The target is a DUF2158 domain-containing protein from Cytophagales, and the sequence used here may be just one domain of it. The binding site spans several strands and their neighboring loops, and the binder is a nanobody of 124 residues. All structures and binding effects described here are computed; none has been measured.

Target sequence: MTTETLFREGDEVVVKSARNPIPMIVRQVYLNQPNNSVKYKCSWQLFDGRISNTIYDHADLEFVIPSNQG

Starting nanobody: EVQLVESGGGLVQPGGSLRLSCAASGRTSIIHRMGWYRQAPGKGRELVAGIHVYVGYTGYADSVKGRFTISRDNAKNTLYLQMNSLRPEDTAVYYCAFPKSITGWLFDLDNLYWGQGTLVTVSS

The two are predicted to dock like this:
């Protein structure tokens, strides 16, 4: 945790190493998970107007725009 | 502040092609998503195509898929819509727009900044 910055609500993220990355918005951060894992509810909008939501582990995500969060 | 100026509209015969441009100026760093929309006479505005500026993710309405291509020249801050195989039902005022916030959706029509529009007429 102290060496990696958590994503925050409103951050733009993609799944690491996705061939066709879909930019998503972090909508909720879940801190109280087993093994001190952090999970994120991320959403994106389909071109039929639906909003899709999926929960990802911290390790699966990266910022859309690389940041010197250092 | 961001200003959007569309151009490239006109009169074209069915089956023809047009390329629309949307030049953005000002504080363009707040633009993460952009879309092309159209409004036919007596109808509401509809999203036609969208693009994410940084990752290049694109999507299209079913009615234009395979015929229209959205693209962006990041160096010129210019959004394009290449429209091929035009049909009379494509007749509309075309607008470019982007969400008022970085987290906004292209389908949230009440929370977009809009250009002034460019008229496309497809008629024999």
């Amino acid at each position: 945790m102290t060496t990696e910055t958590l994503f925050r609500e409103g951050d733009e993220v993609v799944v690491k190493s996705a061939r066709n990355p879909i930019p998503m918005i972090v909508r909720q951060v879940y801190l109280n998970q087993p093994n001190n894992s952090v999970k994120y509810k991320c959403s994106w909008q389909l071109f039929d107007g639906r909003i899709s939501n999926t929960i990802y582990d911290h390790a699966d995500l990266e910022f859309v725009i690389p940041s010197n969060q250092g | 502040e961001v200003q959007l100026v569309e151009s490239g509209g006109g009169l074209v015969q069915p089956g023809g092609s047009l390329r629309l441009s949307c030049a953005a100026s000002g504080r363009t760093s707040i633009i993460h998503r952009m879309g092309w929309y159209r409004q036919a006479p007596g109808k509401g505005r509809e999203l036609v195509a969208g693009i994410h500026v940084y990752v290049g993710y694109t999507g299209y309405a079913d009615s234009v898929k395979g015929r229209f291509t959205i693209s962006r020249d990041n160096a010129k801050n210019t959004l394009y819509l290449q429209m091929n195989s035009l049909r009379p039902e494509d007749t509309a005022v075309y607008y470019c727009a982007f969400p008022k916030s970085i987290t906004g959706w292209l389908f949230d029509l009440d929370n977009l900044y809009w250009g002034q529009g460019t008229l496309v007429t497809v008629s024999s």

Residues are numbered sequentially along each chain, not by an antibody scheme. In the starting model, the binder's His32 and Arg33 in CDR1 and His52 in CDR2 gather around the target's Glu12. CDR2 also lies against the target's loops around Pro23 and Val64, while CDR3 covers the strands bearing Ile25 and Gln45 and reaches Phe47. Each variant is made from the best design so far and compared with it.

If the binder takes on R33K, its engagement with the target will likely be impaired. Arg33 forms a salt bridge with the target's Glu12, and with lysine the complex cannot be modeled reliably. Both residues are positive, so arginine's longer reach or its broad, hydrogen-bonding guanidinium group may be what matters. Arg33 stays.

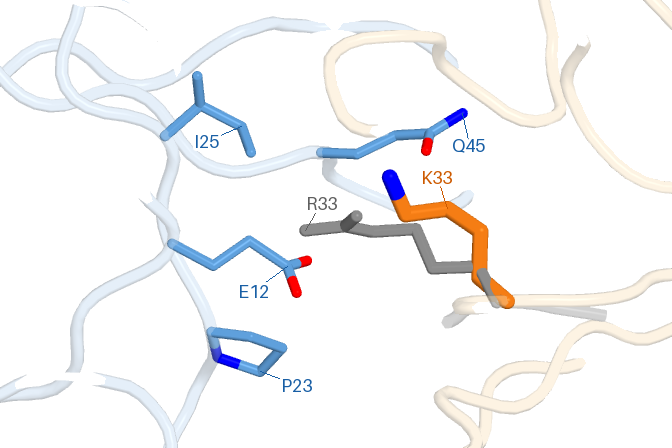
R33K near the target's Glu12, Pro23, Ile25 and Gln45, with the old side chain gray, the new one orange and target residues blue. Here and below, any dashes link polar atoms that lie close in one sampled model; the description keeps to bonds found in a majority of the models.

Modeling suggests that, with G50M/H52T in CDR2, the binder loses affinity. Gly50 only grazes the target's Phe47, whereas His52 hydrogen-bonds to the target's Glu12 and rests against both it and Pro23. The variant has no dependable placement. Added bulk at 50, shorter reach at 52 or both could be responsible, and neither mutation is kept.

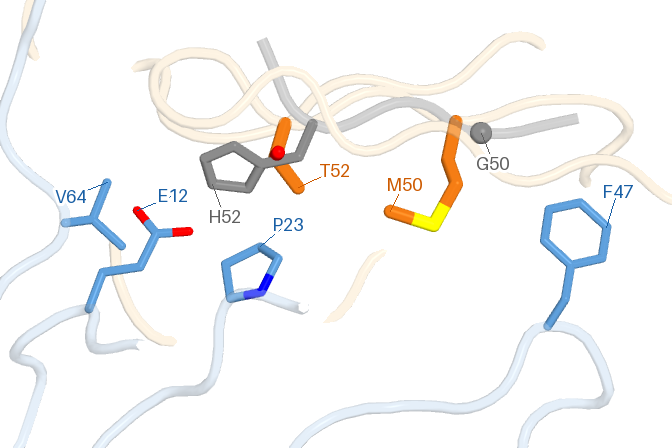
G50M/H52T with the target's Glu12, Pro23, Phe47 and Val64.

The short version for W105F/L106Y in CDR3: likely better binding. Phe105 keeps the tryptophan's contacts with the target's Ile25, Ser43, Trp44 and Gln45, and trades Arg27 for Ile51. Leu106 only brushed the target's Gln45, but Tyr106 hydrogen-bonds to it through its own backbone and leans on Phe47.

Elsewhere, the binder's Arg33 gains a hydrogen bond to the backbone of the target's Pro23, Tyr57 reaches the target's Phe47, and the backbone of Phe107 bonds to the target's Gln45. The binder seems to seat more snugly, though this variant cannot divide the credit between its mutations. Both are carried forward.

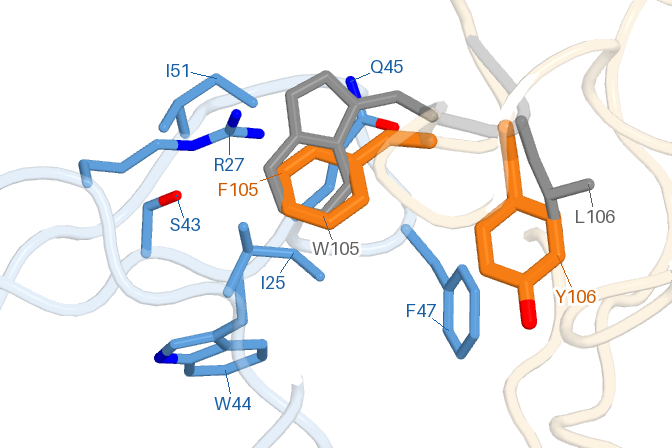
W105F/L106Y among the target's Ile25, Arg27, Ser43, Trp44, Gln45, Phe47 and Ile51.

On this prediction, G50V makes binding weaker. Gly50 sits at the edge of the target's Phe47, and with valine no trustworthy complex emerges. A branched side chain may crowd a spot that glycine leaves open, so glycine remains.

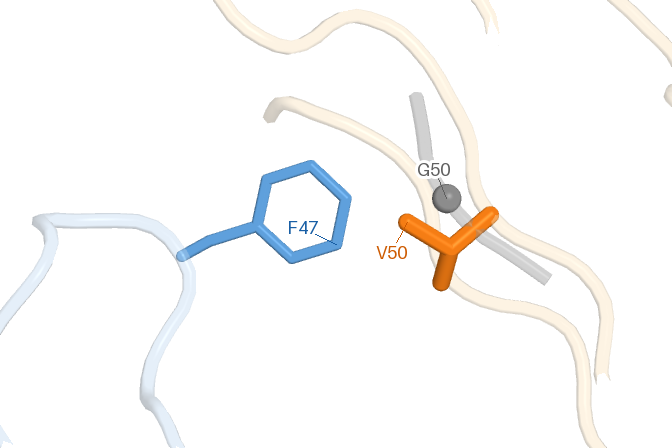
G50V beside the target's Phe47.

For H32R, the computed consequence is that binding improves. The histidine's hydrogen bond to the target's Glu12 becomes a salt bridge. Histidine is mostly uncharged at neutral pH, while arginine is reliably positive, which plausibly makes it the better partner for a carboxylate. Arg32 joins the design.

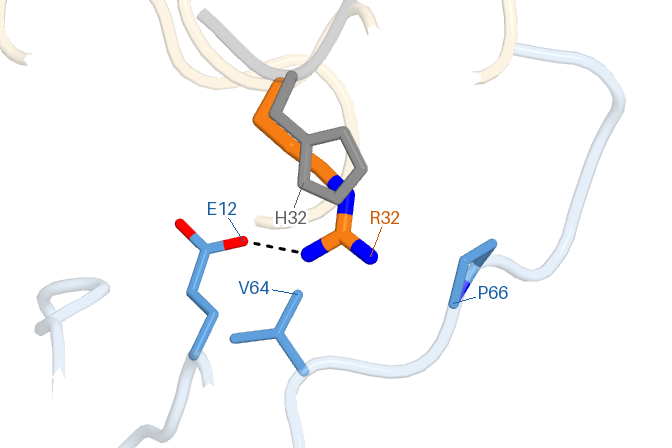
H32R with the target's Glu12, Val64 and Pro66.

Predicted affinity after I102R stands about level with that of the best design so far. Isoleucine and arginine alike make only glancing contact with the target's Ile25, so this CDR3 position probably contributes little through either side chain. Ile102 is retained.

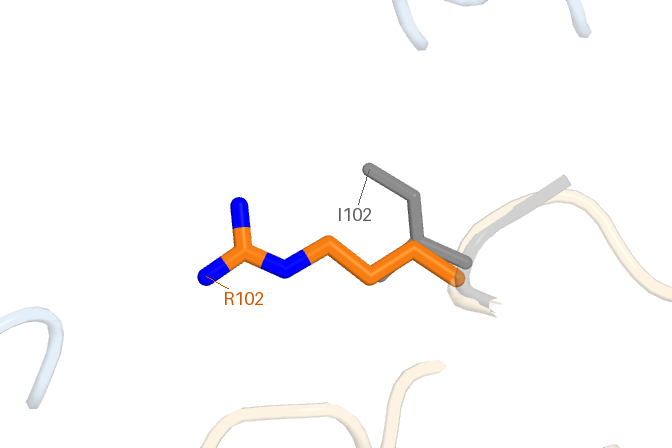
I102R, with no target residue close enough to be drawn.

If the binder takes on Y57S in CDR2, its hold on the target will likely be loosened. Tyr57 lies against the target's Ile22, Pro23, Trp44 and Phe47, whereas serine just skims Pro21 and Pro23. Serine keeps a hydroxyl but lacks the ring that appears to bridge these nonpolar residues. The tyrosine stays.

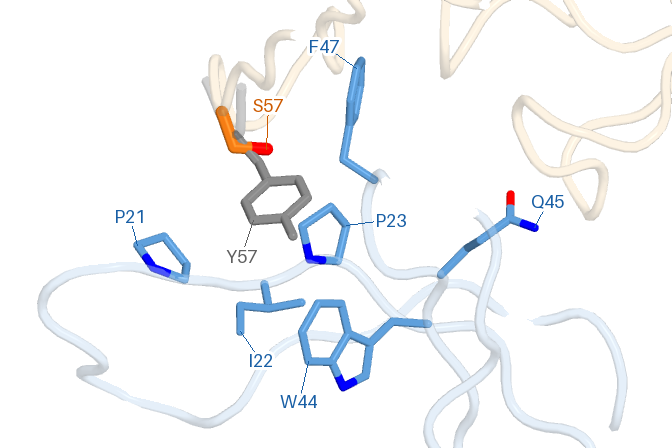
Y57S near the target's Pro21, Ile22, Pro23, Trp44, Gln45 and Phe47.

Modeling suggests that F107N in CDR3 costs the binder affinity. Phe107 covers the target's Gln45, Phe47, Asp48 and Gly49. Asparagine preserves the hydrogen bond from the binder's backbone to Gln45 but otherwise nestles only against Gly49. The lost surface contact is the likely cause, and Phe107 is kept.

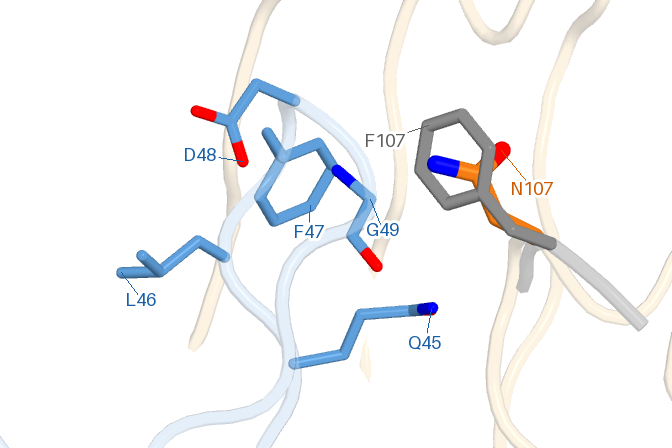
F107N along the target's stretch from Gln45 to Gly49.

The short version for G56R in CDR2: binding is expected to strengthen. Gly56 has no consistent contact, and arginine merely brushes the target's Pro21. Meanwhile, the binder's Tyr57 gains a hydrogen bond to the backbone of the target's Gln45, and Tyr54 loses touch with the target's Val64. The benefit may be indirect, since replacing a flexible glycine can shift or stiffen a loop. Arg56 is adopted.

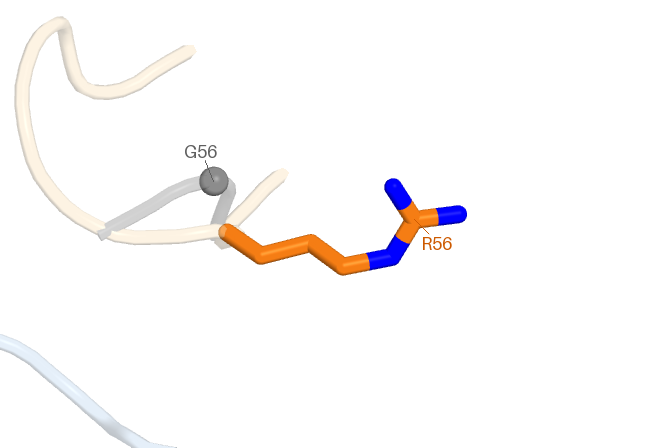
G56R, with no target residue near enough to appear.

On this prediction, T58Y in CDR2 makes binding stronger. Threonine and tyrosine both make only marginal contact with the target's Phe47, and the visible gain is elsewhere, between the binder's Tyr54 and the target's Ser67. The contacts do not really explain the improvement. Tyr58 is carried forward.

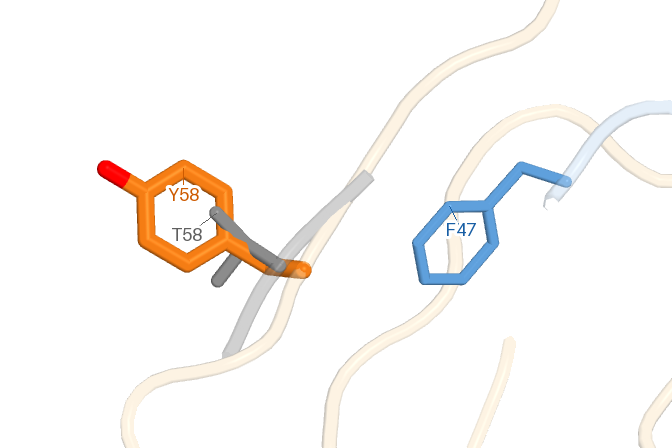
T58Y beside the target's Phe47.

With F105R, the modeled result is that binding worsens. Arginine still meets the target's Gln45 and Ile51, but gives up Ile25, Ser43 and Trp44 and brings a positive charge close to the target's Arg27. The binder also loses Arg33's bond to the target's Pro23 and Tyr54's contact with the target's Ser67. Repulsion and poorer packing probably both contribute, and Phe105 stays.

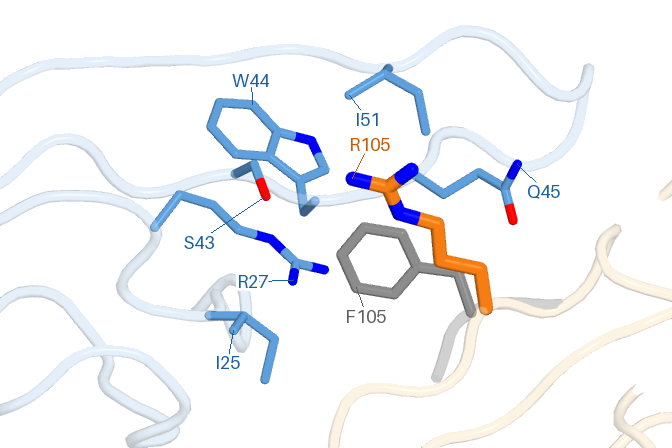
F105R among the target's Ile25, Arg27, Ser43, Trp44, Gln45 and Ile51.

Computed affinity after Y54F is roughly that of the best design so far. Tyr54 in CDR2 now rests on the target's Val64, Pro66 and Ser67, and phenylalanine keeps the contacts with Pro66 and Ser67. The hydroxyl therefore seems dispensable, but removing it brings no clear gain, so tyrosine remains.

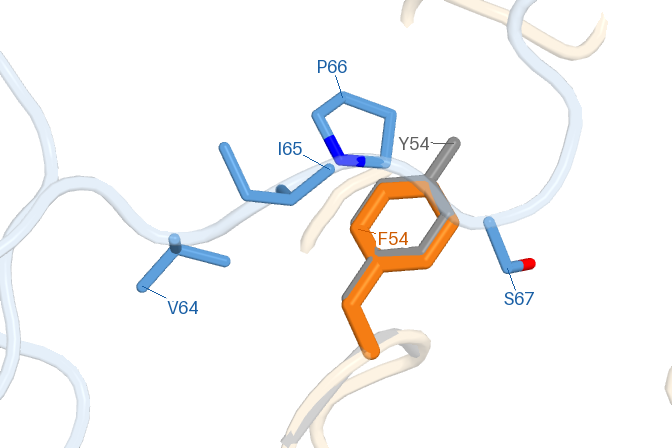
Y54F with the target's Val64, Ile65, Pro66 and Ser67.

If the binder takes on R33Y, its engagement will likely be severely impaired. The salt bridge to the target's Glu12 and the hydrogen bond to the backbone of its Pro23 both disappear, leaving tyrosine in faint contact with Glu12. A new contact between the binder's Phe105 and the target's Arg27 does not compensate. Together with the lysine result, this suggests that the position needs arginine's geometry as well as its charge. Arg33 is kept.

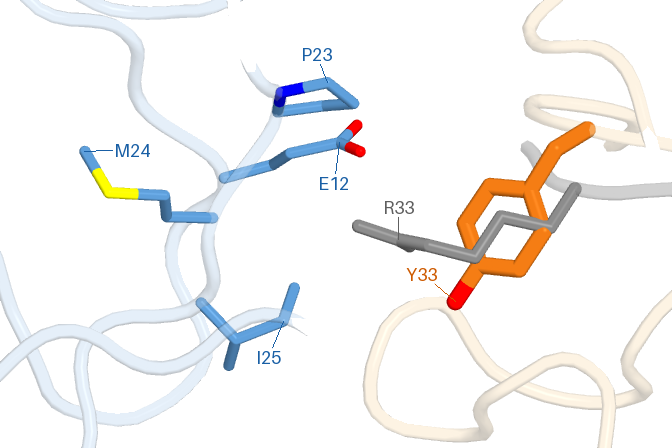
R33Y near the target's Glu12, Pro23, Met24 and Ile25.

Modeling suggests that, with Y57L, the binder loses a great deal of affinity. Tyr57 lies against the target's Ile22, Pro23 and Phe47 and hydrogen-bonds to the backbone of Gln45; with leucine, the binder cannot be placed with any assurance. Serine offered a hydroxyl and leucine offers nonpolar bulk, but apparently neither replaces a long aromatic side chain with a polar tip. Tyr57 stays.

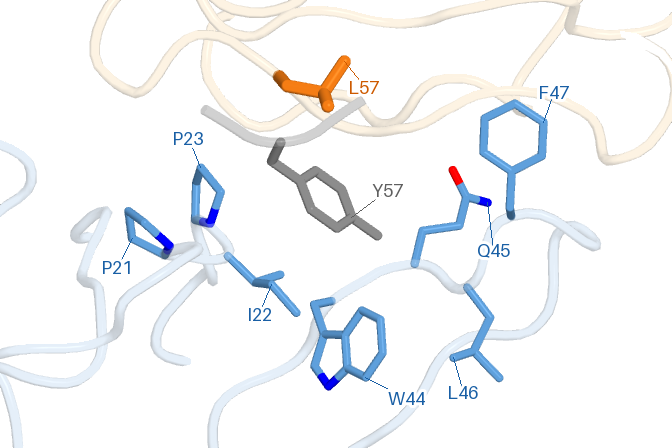
Y57L with the target's Pro21 to Pro23 and Trp44 to Phe47.

The short version for G59A in CDR2: likely much worse binding. Alanine makes firmer contact with the target's Phe47 than glycine does. However, the binder's Tyr57 loses both that phenylalanine and its bond to the target's Gln45, and Tyr54 parts from the target's Ser67. Even a methyl group seems enough to disturb the fit, so a local gain must be weighed against the whole interface. Gly59 is retained.

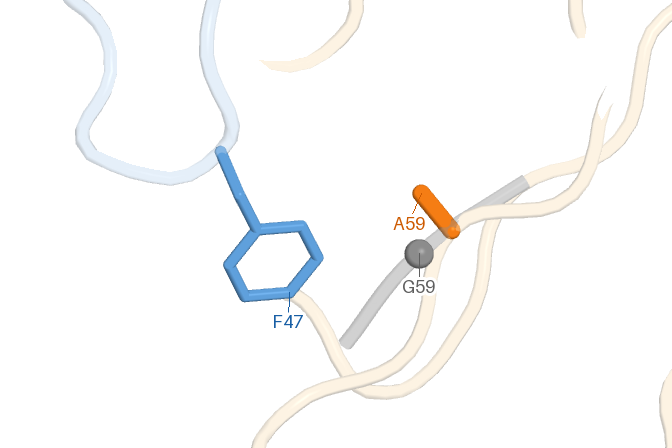
G59A beside the target's Phe47.

On this prediction, F107Q makes binding weaker. Glutamine keeps the binder's backbone hydrogen bond to the target's Gln45 and still lies against Gln45 and Gly49, but loses Phe47 and Asp48. As with asparagine, an amide appears to be a poor substitute for a ring beside the target's phenylalanine. Phe107 remains.

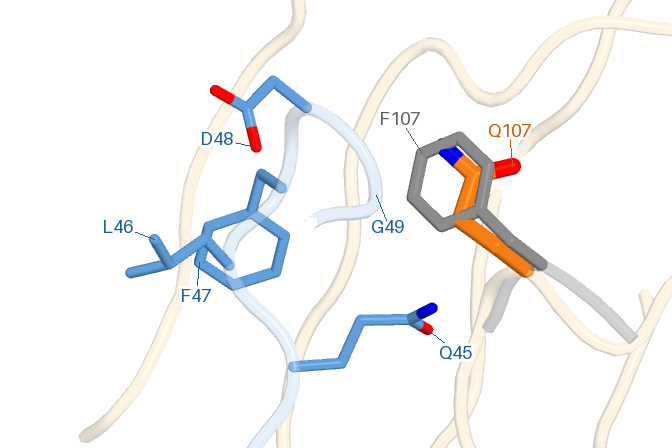
F107Q along the target's Gln45, Leu46, Phe47, Asp48 and Gly49.

For Y58F, the computed consequence is that binding holds about steady. Either ring only grazes the target's Phe47. Whatever tyrosine offers over the original threonine, it probably does not depend on the hydroxyl. The design keeps Tyr58.

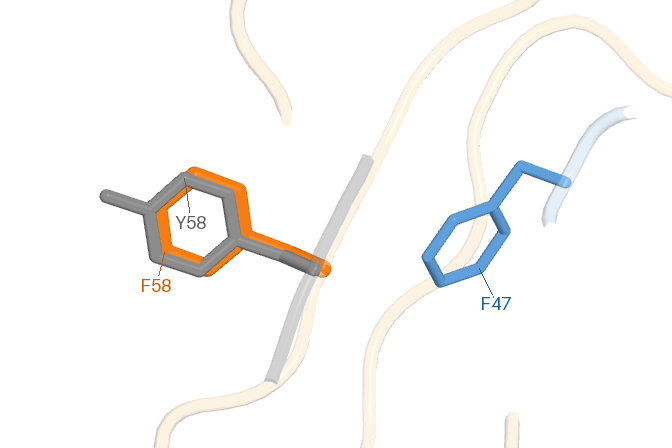
Y58F next to the target's Phe47.

Predicted affinity after G50K falls below that of the best design so far. Unlike glycine, lysine presses against the target's Phe47 and hydrogen-bonds to the backbone of Gln45, and the binder's Ala61 also reaches Phe47. Yet the binder's Tyr57 loses its bond to that same backbone, and both Tyr57 and Tyr106 come away from the target's phenylalanine. Lysine seems to displace better contacts than it makes. Crowding would also fit the valine and methionine variants, although methionine was never tried alone. Gly50 stays.

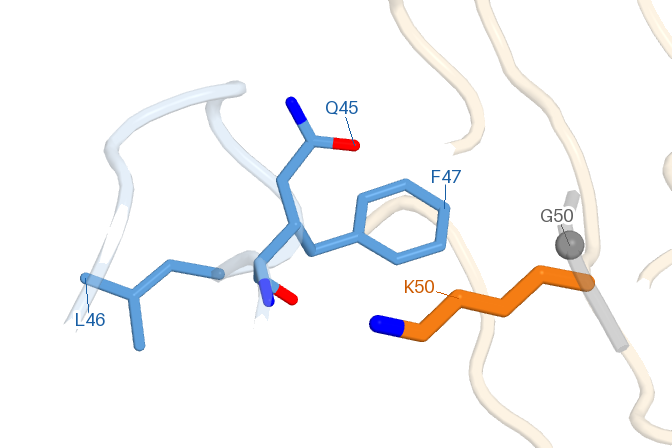
G50K with the target's Gln45, Leu46 and Phe47.

If the binder takes on Y106L, its engagement will likely be greatly impaired. The restored leucine only brushes the target's Gln45, losing the backbone hydrogen bond to it and the contact with Phe47. The binder's Arg33 also loses its bond to the target's Pro23, and Tyr54 leaves the target's Ser67. This reversal isolates one half of W105F/L106Y and shows that the tyrosine matters in the present design, perhaps by positioning CDR3. Whether W105F helps alone remains untested. Tyr106 is kept.

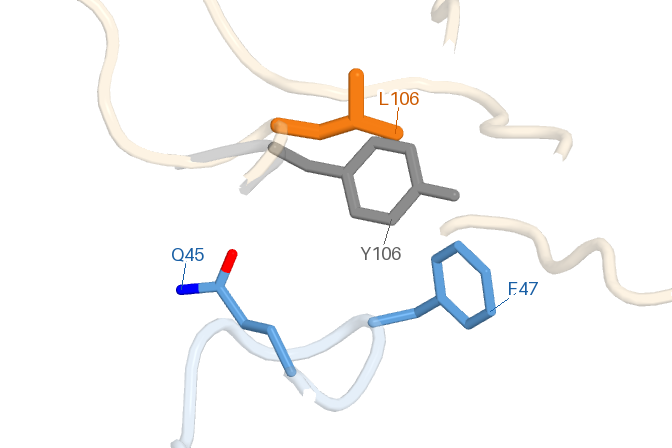
Y106L near the target's Gln45 and Phe47.

The best design overall carries H32R/G56R/T58Y/W105F/L106Y. It is predicted to bind far better than the starting nanobody, with moderate confidence in the modeled interface.

Final nanobody: EVQLVESGGGLVQPGGSLRLSCAASGRTSIIRRMGWYRQAPGKGRELVAGIHVYVRYYGYADSVKGRFTISRDNAKNTLYLQMNSLRPEDTAVYYCAFPKSITGFYFDLDNLYWGQGTLVTVSS

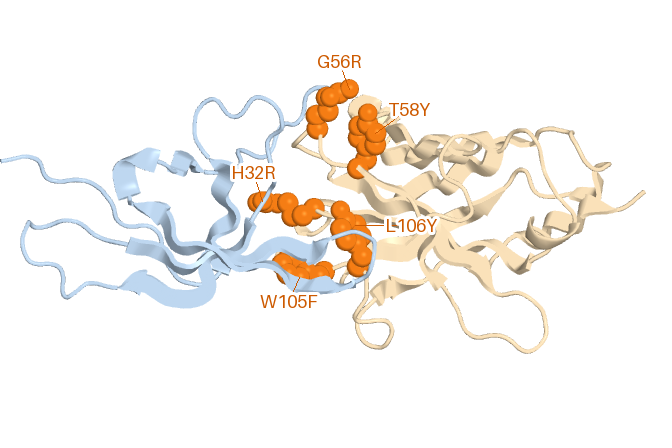
The whole final complex, with the target pale blue, the binder pale orange and side chains that differ from the start as orange spheres.

The predictions favor a binder that meets the target's Glu12 with arginines at 32 and 33, alongside His52. They also favor aromatic side chains around the target's Gln45 and Phe47: tyrosine at binder positions 57 and 106, and phenylalanine at 107, supported by hydrogen bonds to Gln45. Phenylalanine at binder position 105 suits the patch between the target's Ile25 and Ile51.

At the margins, the binder's positions 54 and 58 accept tyrosine or phenylalanine, and 102 accepts isoleucine or arginine. Arginine is favored over glycine at 56, possibly for its effect on the loop.

The predictions argue against replacing the binder's Arg33, even with lysine, against putting a positive charge at 105 near the target's Arg27, and against swapping the rings at 57, 106 or 107 for smaller side chains. They also favor leaving glycine at binder positions 50 and 59, where an added side chain can gain its own contact with the target's Phe47 while costing the surrounding tyrosines theirs.